# Nanobody swaps against 4a-hydroxytetrahydrobiopterin dehydratase

Target sequence: MNQGWNERQRPVRLERRLEFAEYEATRDFLDRAASLSERLAIYPDMSFGRTYVNITLHAEDDATEVGEALRQFAREIDALLKTEKTLDE

Starting nanobody (VHH): DVQLVESGGGLVQPGGSLRLSCAASGFTFSSYAMGWFRQAPGKEREFIGAITRGGGMAFYAVSEWGRFTISRDNSKNTLYLQMNSLRPEDTAVYYCAASSELLAIEAEGYDYWGQGTLVTVSS

Modelled complex:
């Protein structure tokens, strides 16, 4: 099951873990996330296994809170998940 | 005349750290995504991770351990792999590779390859 985004401190960041039914879905998501990152110039750190992806969105070094640009990027990532769920249904 | 040259390999104790470098020449480094692979004796080549051409986004195949970090310095045409908390299972030849694609997480997506640098983790 996918979890929502978790807001963290030290450093200020958003974190999310995503789970997928199979590797092909994981890979398709990674490809789409890379394209989204380039288009919006927001650059997450991502780690992945065969059926999961961990995402970290870092705020700027001197930020005291997560800004709206990162929150919007998180929503765009979530929108990619809607297109990834066709096989589960 | 494209060259990718890995360095920084060697013998290290379990729990130790190494930083690998990959020096690139003969192509426009900043236009390529870069990746790290490794191959242990008797095993297939394994994807470690990749970083986009601008260096802003990194992907890691084995990240739940949090031990490896990929970075690049486009002004020095150099790719890096920082490896921490090394284990005997990390013993392998480590390769850097370059891809003209936005992201490549399989060897088939890479156009140029280095010759590799050996990392041995042993007490």
């Amino acid at each position: 099951m996918n979890q929502g985004w978790n807001e963290r401190q030290r450093p200020v960041r958003l974190e999310r873990r995503l789970e997928f039914a199979e590797y092909e879905a994981t890979r398709d998501f990674l490809d789409r996330a890379a394209s989204l990152s380039e288009r919006l110039a927001i650059y997450p750190d991502m780690s992945f296994g065969r059926t999961y992806v961990n995402i970290t969105l870092h705020a700027e070094d001197d930020a005291t809170e997560v800004g709206e640009a990162l929150r919007q990027f998180a929503r765009e990532i979530d929108a990619l998940l809607k297109t990834e769920k066709t096989l589960d249904e | 005349d494209v060259q990718l040259v890995e360095s920084g390999g060697g013998l290290v104790q379990p729990g130790g750290s190494l930083r690998l470098s990959c020096a690139a020449s003969g192509f426009t480094f900043s236009s390529y995504a870069m990746g790290w692979f490794r191959q242990a004796p008797g095993k297939e080549r394994e994807f470690i991770g990749a970083i986009t051409r601008g260096g802003g986004m990194a992907f890691y195949a084995v990240s739940e351990w949090g031990r490896f970090t990929i970075s690049r310095d486009n002004s020095k045409n150099t790719l890096y792999l920082q490896m921490n908390s090394l284990r005997p299972e990390d013993t392998a030849v480590y390769y850097c590779a370059a891809s003209s694609e936005l992201l490549a997480i399989e060897a088939e997506g890479y156009d140029y390859w280095g010759q590799g640098t050996l990392v041995t983790v042993s007490s």

The target is 4a-hydroxytetrahydrobiopterin dehydratase from Chromatiaceae, possibly one domain of it. Its site comprises a helical face from Y23 to E38, a loop from I42 to P44, and a strand from D45 to F48. At the start, binder A58 and Y60 form backbone hydrogen bonds with that strand, while CDR2 and CDR3 side chains rest against the helical face.

Numbering runs sequentially along each chain and follows no antibody scheme. Residues belong to the binder unless assigned to the target. Each mutant is built on and compared with the reference, the best design so far. All structures and effects here are predicted, and none is measured.

## F59E

The F59E mutant's affinity is estimated to be lower than that of the starting design, which remains the reference. F59, in CDR2, sits against target L30, A34, M46 and F48. The mutant cannot be placed reliably, but putting a charge into this hydrophobic patch is a likely cause.

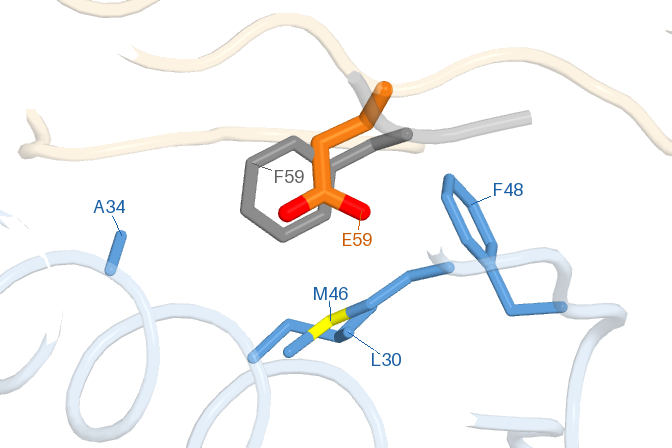
F59E beside target L30, A34, M46 and F48, with the old side chain gray, the new one orange and target residues blue. Each close-up shows one of several predicted models, with close polar atoms joined by dashes; the text goes by what most predictions agree on, which may be fewer bonds.

## A58R

Carrying A58R, the nanobody is probably a stronger binder, and it becomes the reference. This CDR2 position keeps its backbone hydrogen bond with target M46, while the arginine lies against target D45 and forms a salt bridge. The added charge pair apparently outweighs the loss of contact between F59 and target F48.

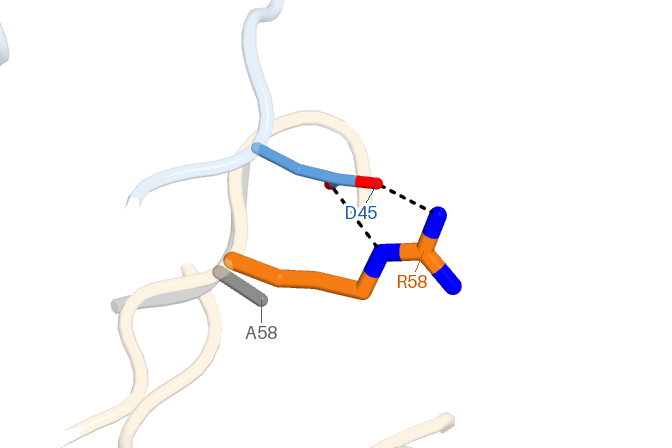
A58R with target D45.

## G56A

In terms of binding, G56A presumably makes the nanobody inferior to the reference, and the swap is dropped. G56, in CDR2, only grazes target Y43 and P44. The mutant yields no dependable model of the complex, so contacts cannot explain the cost of one methyl group.

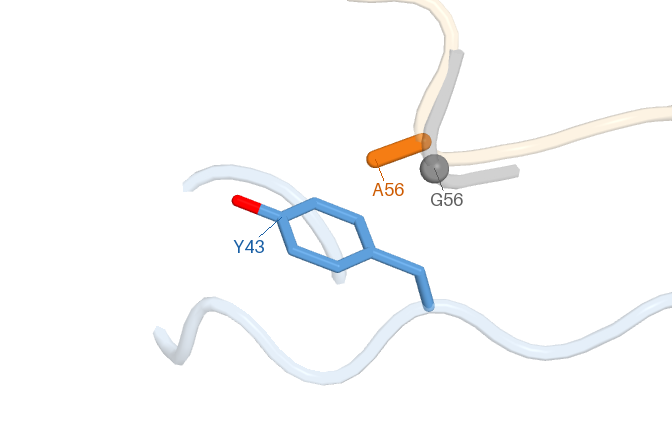
G56A with target Y43.

## A104D

The A104D mutant probably binds less strongly, so alanine stays. A104, in CDR3, lies just within reach of target R27. An aspartate could in principle pair with that arginine, but the mutant's placement is too uncertain to show what it does.

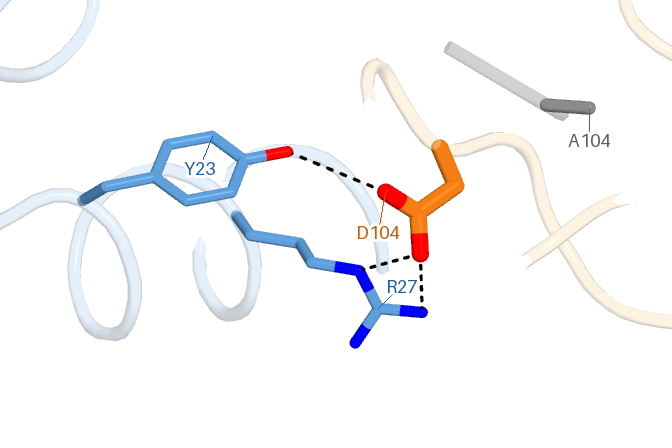
A104D with target Y23 and R27.

## G55P

With G55P, estimated affinity is far higher, and A58R+G55P becomes the reference. G55, in CDR2, has no stable target contact, whereas proline rests against target Y43. M57 loses contact with target A34, and L102 with target E38. The gain may come from giving the tyrosine ring a packing partner, perhaps helped by a less flexible loop.

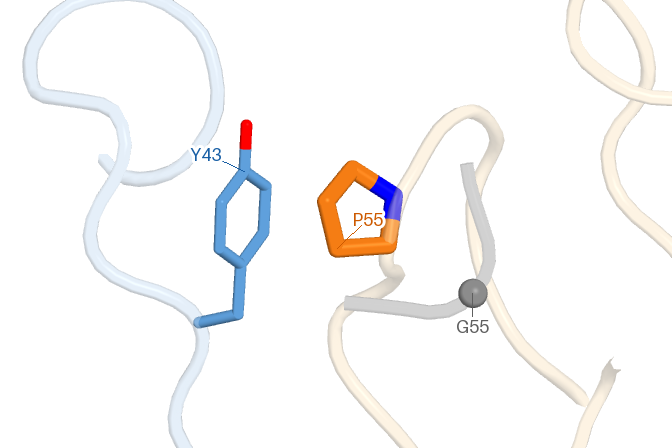
G55P with target Y43.

## M57I

Carrying M57I, the nanobody is probably a much weaker binder, and the reference stands. M57, in CDR2, fits among target A33, S37, P44 and M46. Isoleucine keeps target S37 and P44 but trades the other two for target A34 and Y43. Its branch close to the backbone may suit this space less well than methionine's flexible chain.

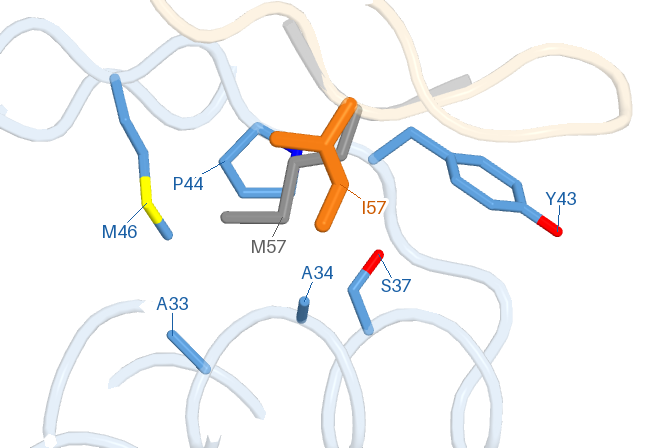
M57I with target A33, A34, S37, Y43, P44 and M46.

## L102R

L102R presumably leaves binding on par with the reference and is not adopted. L102, in CDR3, covers target A34 and S35. Arginine preserves both contacts and adds a salt bridge with target E38, whose benefit may be offset by the cost of drawing the charges out of water.

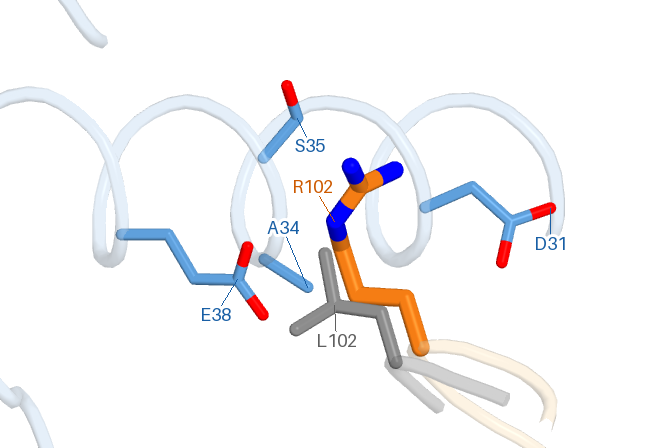
L102R with target D31, A34, S35 and E38.

## E106V

The E106V mutant probably binds about as strongly as the reference, which is retained. E106, in CDR3, forms a hydrogen bond with target Y23 and a salt bridge with target R27. Valine merely brushes both, suggesting that these polar bonds bring little net benefit.

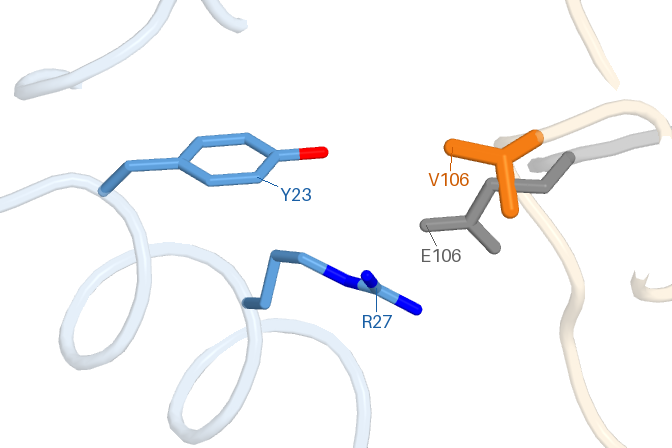
E106V with target Y23 and R27.

## M57W

The M57W mutant's affinity is estimated to be far below that of the reference, and it is discarded. Tryptophan gives up methionine's contacts and finds no lasting ones. The binder shifts: I105 gains contact with target Y23, but R58 loses its packing against target D45 and its backbone hydrogen bonds with target P44 and M46. The indole seems too large to fit without disturbing the neighboring backbone pairing.

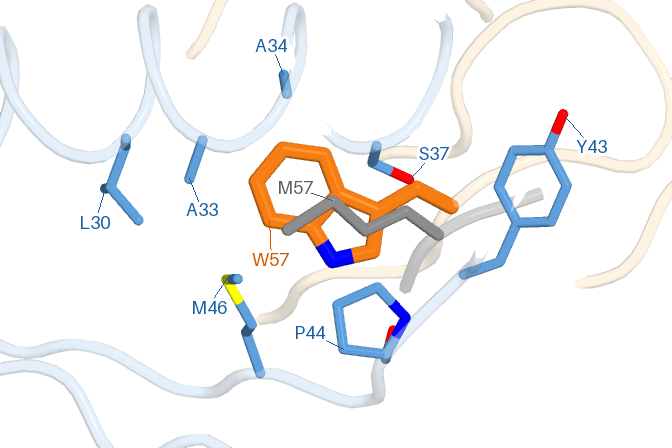
M57W with target L30, A33, A34, S37, Y43, P44 and M46.

## P55D

Carrying P55D, the nanobody probably binds much like the reference, so proline stays. Aspartate also lies against target Y43, and M57 regains contact with target A34. That two such different residues perform alike suggests that reaching the tyrosine matters more than the proline ring itself.

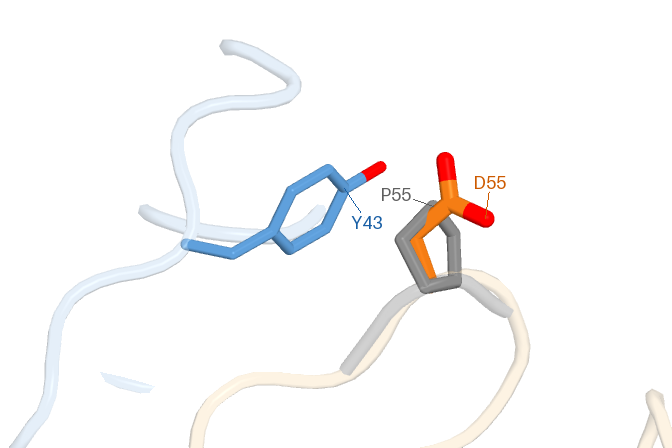
P55D with target Y43.

## G56Y

As a binder, the G56Y mutant is presumably far inferior to the reference, and it is set aside. Like glycine, tyrosine only skims target Y43, while M57 picks up target A34. These small contact changes do not explain so large a loss.

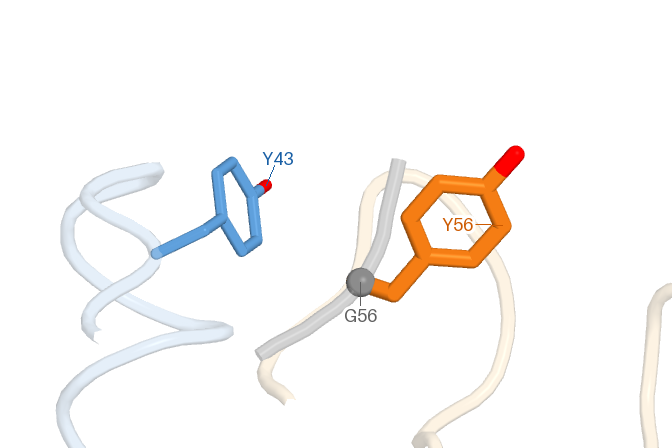
G56Y with target Y43.

## G56R

The G56R mutant probably binds much less strongly, and glycine is kept. Arginine forms a salt bridge with target E38 and both packs against and hydrogen-bonds to target Y43, while M57 gains target A34. However, P55 loses its contact with target Y43, and R58 its backbone hydrogen bond with target P44. Since alanine, tyrosine and arginine all fare worse, the loop may need a backbone shape that glycine adopts most easily.

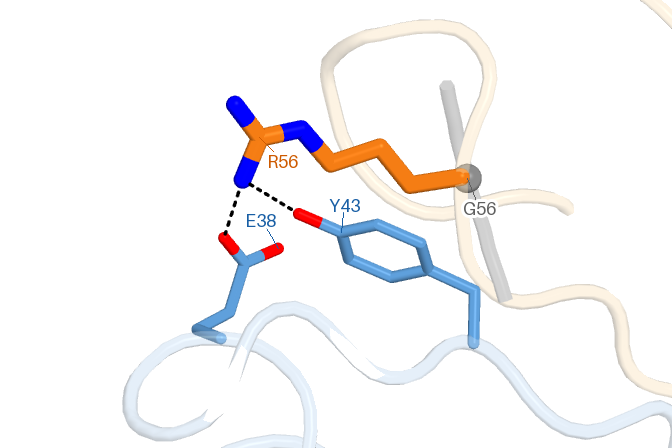
G56R with target E38 and Y43.

## L102Y

Affinity with L102Y is estimated to be lower than that of the reference, so leucine remains. Tyrosine leaves target A34 and S35 to lie against target E38, although M57 gains contact with target A34. Leucine and arginine both cover the two vacated residues, so losing that packing plausibly explains the drop.

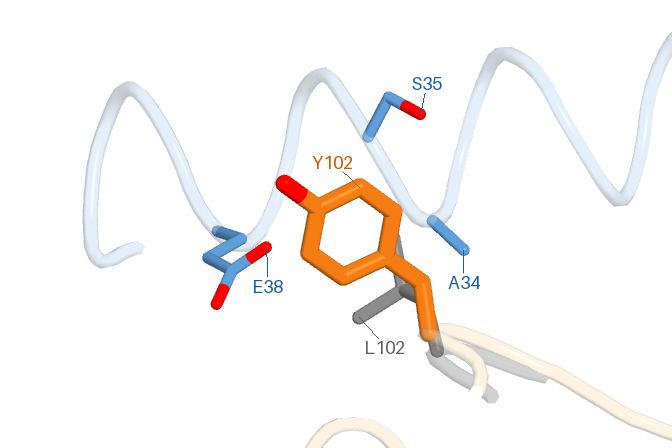
L102Y with target A34, S35 and E38.

## M57S

Carrying M57S, the nanobody is probably a stronger binder, making A58R+G55P+M57S the reference. Serine gives up methionine's contacts with target A33 and M46, but hydrogen-bonds to target S37 and nestles against target Y43 and P44. I105 also gains contact with target Y23. A small polar residue seems to suit this confined spot, which accommodates methionine more readily than isoleucine or tryptophan.

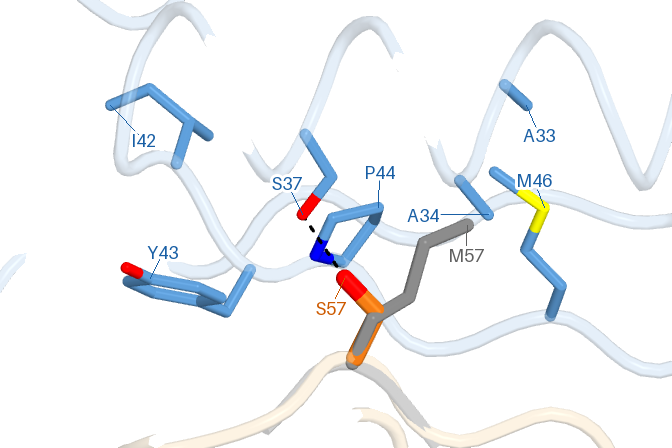
M57S with target A33, A34, S37, I42, Y43, P44 and M46.

## S31D

In terms of binding, S31D presumably leaves the nanobody level with the reference, and it is not carried forward. Neither serine nor aspartate at this CDR1 position keeps contact with the target, which likely explains why the added charge matters little.

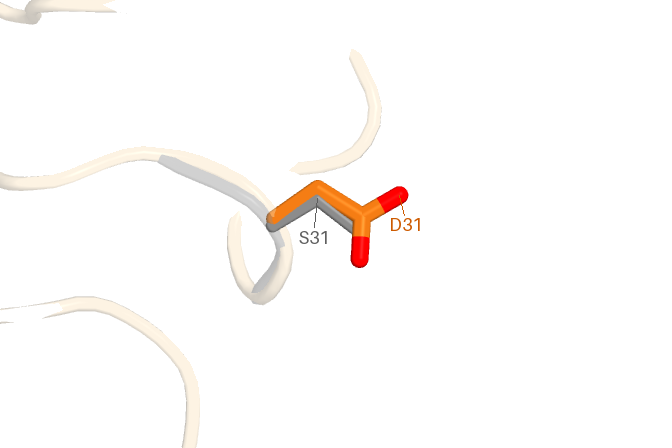
S31D, with no target residue near enough to draw.

## I105Y

The I105Y mutant probably binds about as strongly as the reference, so isoleucine stays. I105, in CDR3, touches target Y23, R27 and F48. Tyrosine keeps the latter two, adds target L30 and D31, and hydrogen-bonds to that aspartate, while V62 gains contact with target G49. These gains may be balanced by losses at target Y23, which gives up both this packing and its hydrogen bond with binder E106.

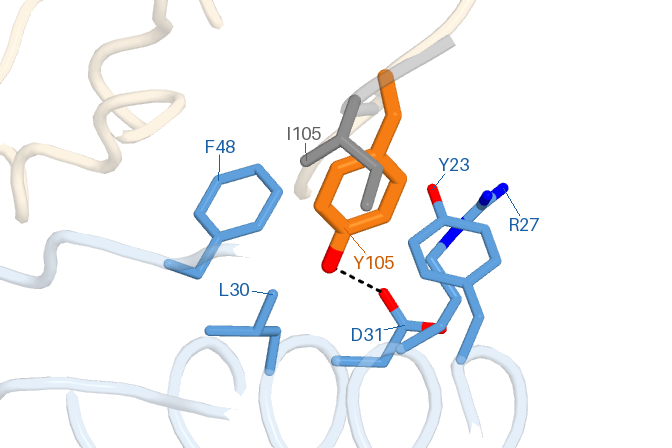
I105Y with target Y23, R27, L30, D31 and F48.

## G55P+M57S+A58R

The best design overall is: DVQLVESGGGLVQPGGSLRLSCAASGFTFSSYAMGWFRQAPGKEREFIGAITRGPGSRFYAVSEWGRFTISRDNSKNTLYLQMNSLRPEDTAVYYCAASSELLAIEAEGYDYWGQGTLVTVSS

Its three swaps all lie in CDR2. It is predicted to bind far better than the starting nanobody, and its interface is modelled with confidence.

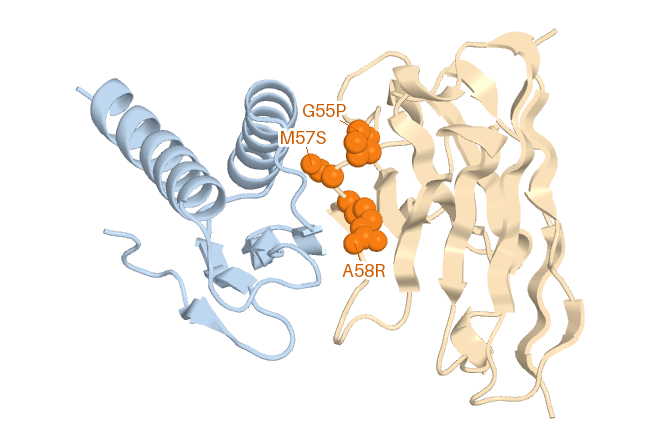
The whole complex, with the target pale blue, the binder pale orange and the G55P+M57S+A58R side chains as orange spheres.

The predictions favor a binder whose backbone at positions 58 and 60 pairs with target P44, M46 and F48. Around that pairing, they favor arginine at 58 for target D45, a small hydrogen-bonding residue at 57 for target S37, and proline or aspartate at 55 against target Y43. They also favor keeping glycine at 56, a hydrophobic phenylalanine at 59, and leucine or arginine at 102 over target A34 and S35.

In the final model, F47 meets target F48, L103 meets target L30 and A34, and R53 forms a salt bridge with target E38, although no swap tests these positions. Positions 31, 105 and 106 each tolerate the one alternative tried.

The predictions disfavor acidic residues at 59 and 104, isoleucine or tryptophan at 57, tyrosine at 102, and every replacement tried at 56. Extra contacts are not expected to help when they come at the expense of CDR2's fit against the target's loop and strand.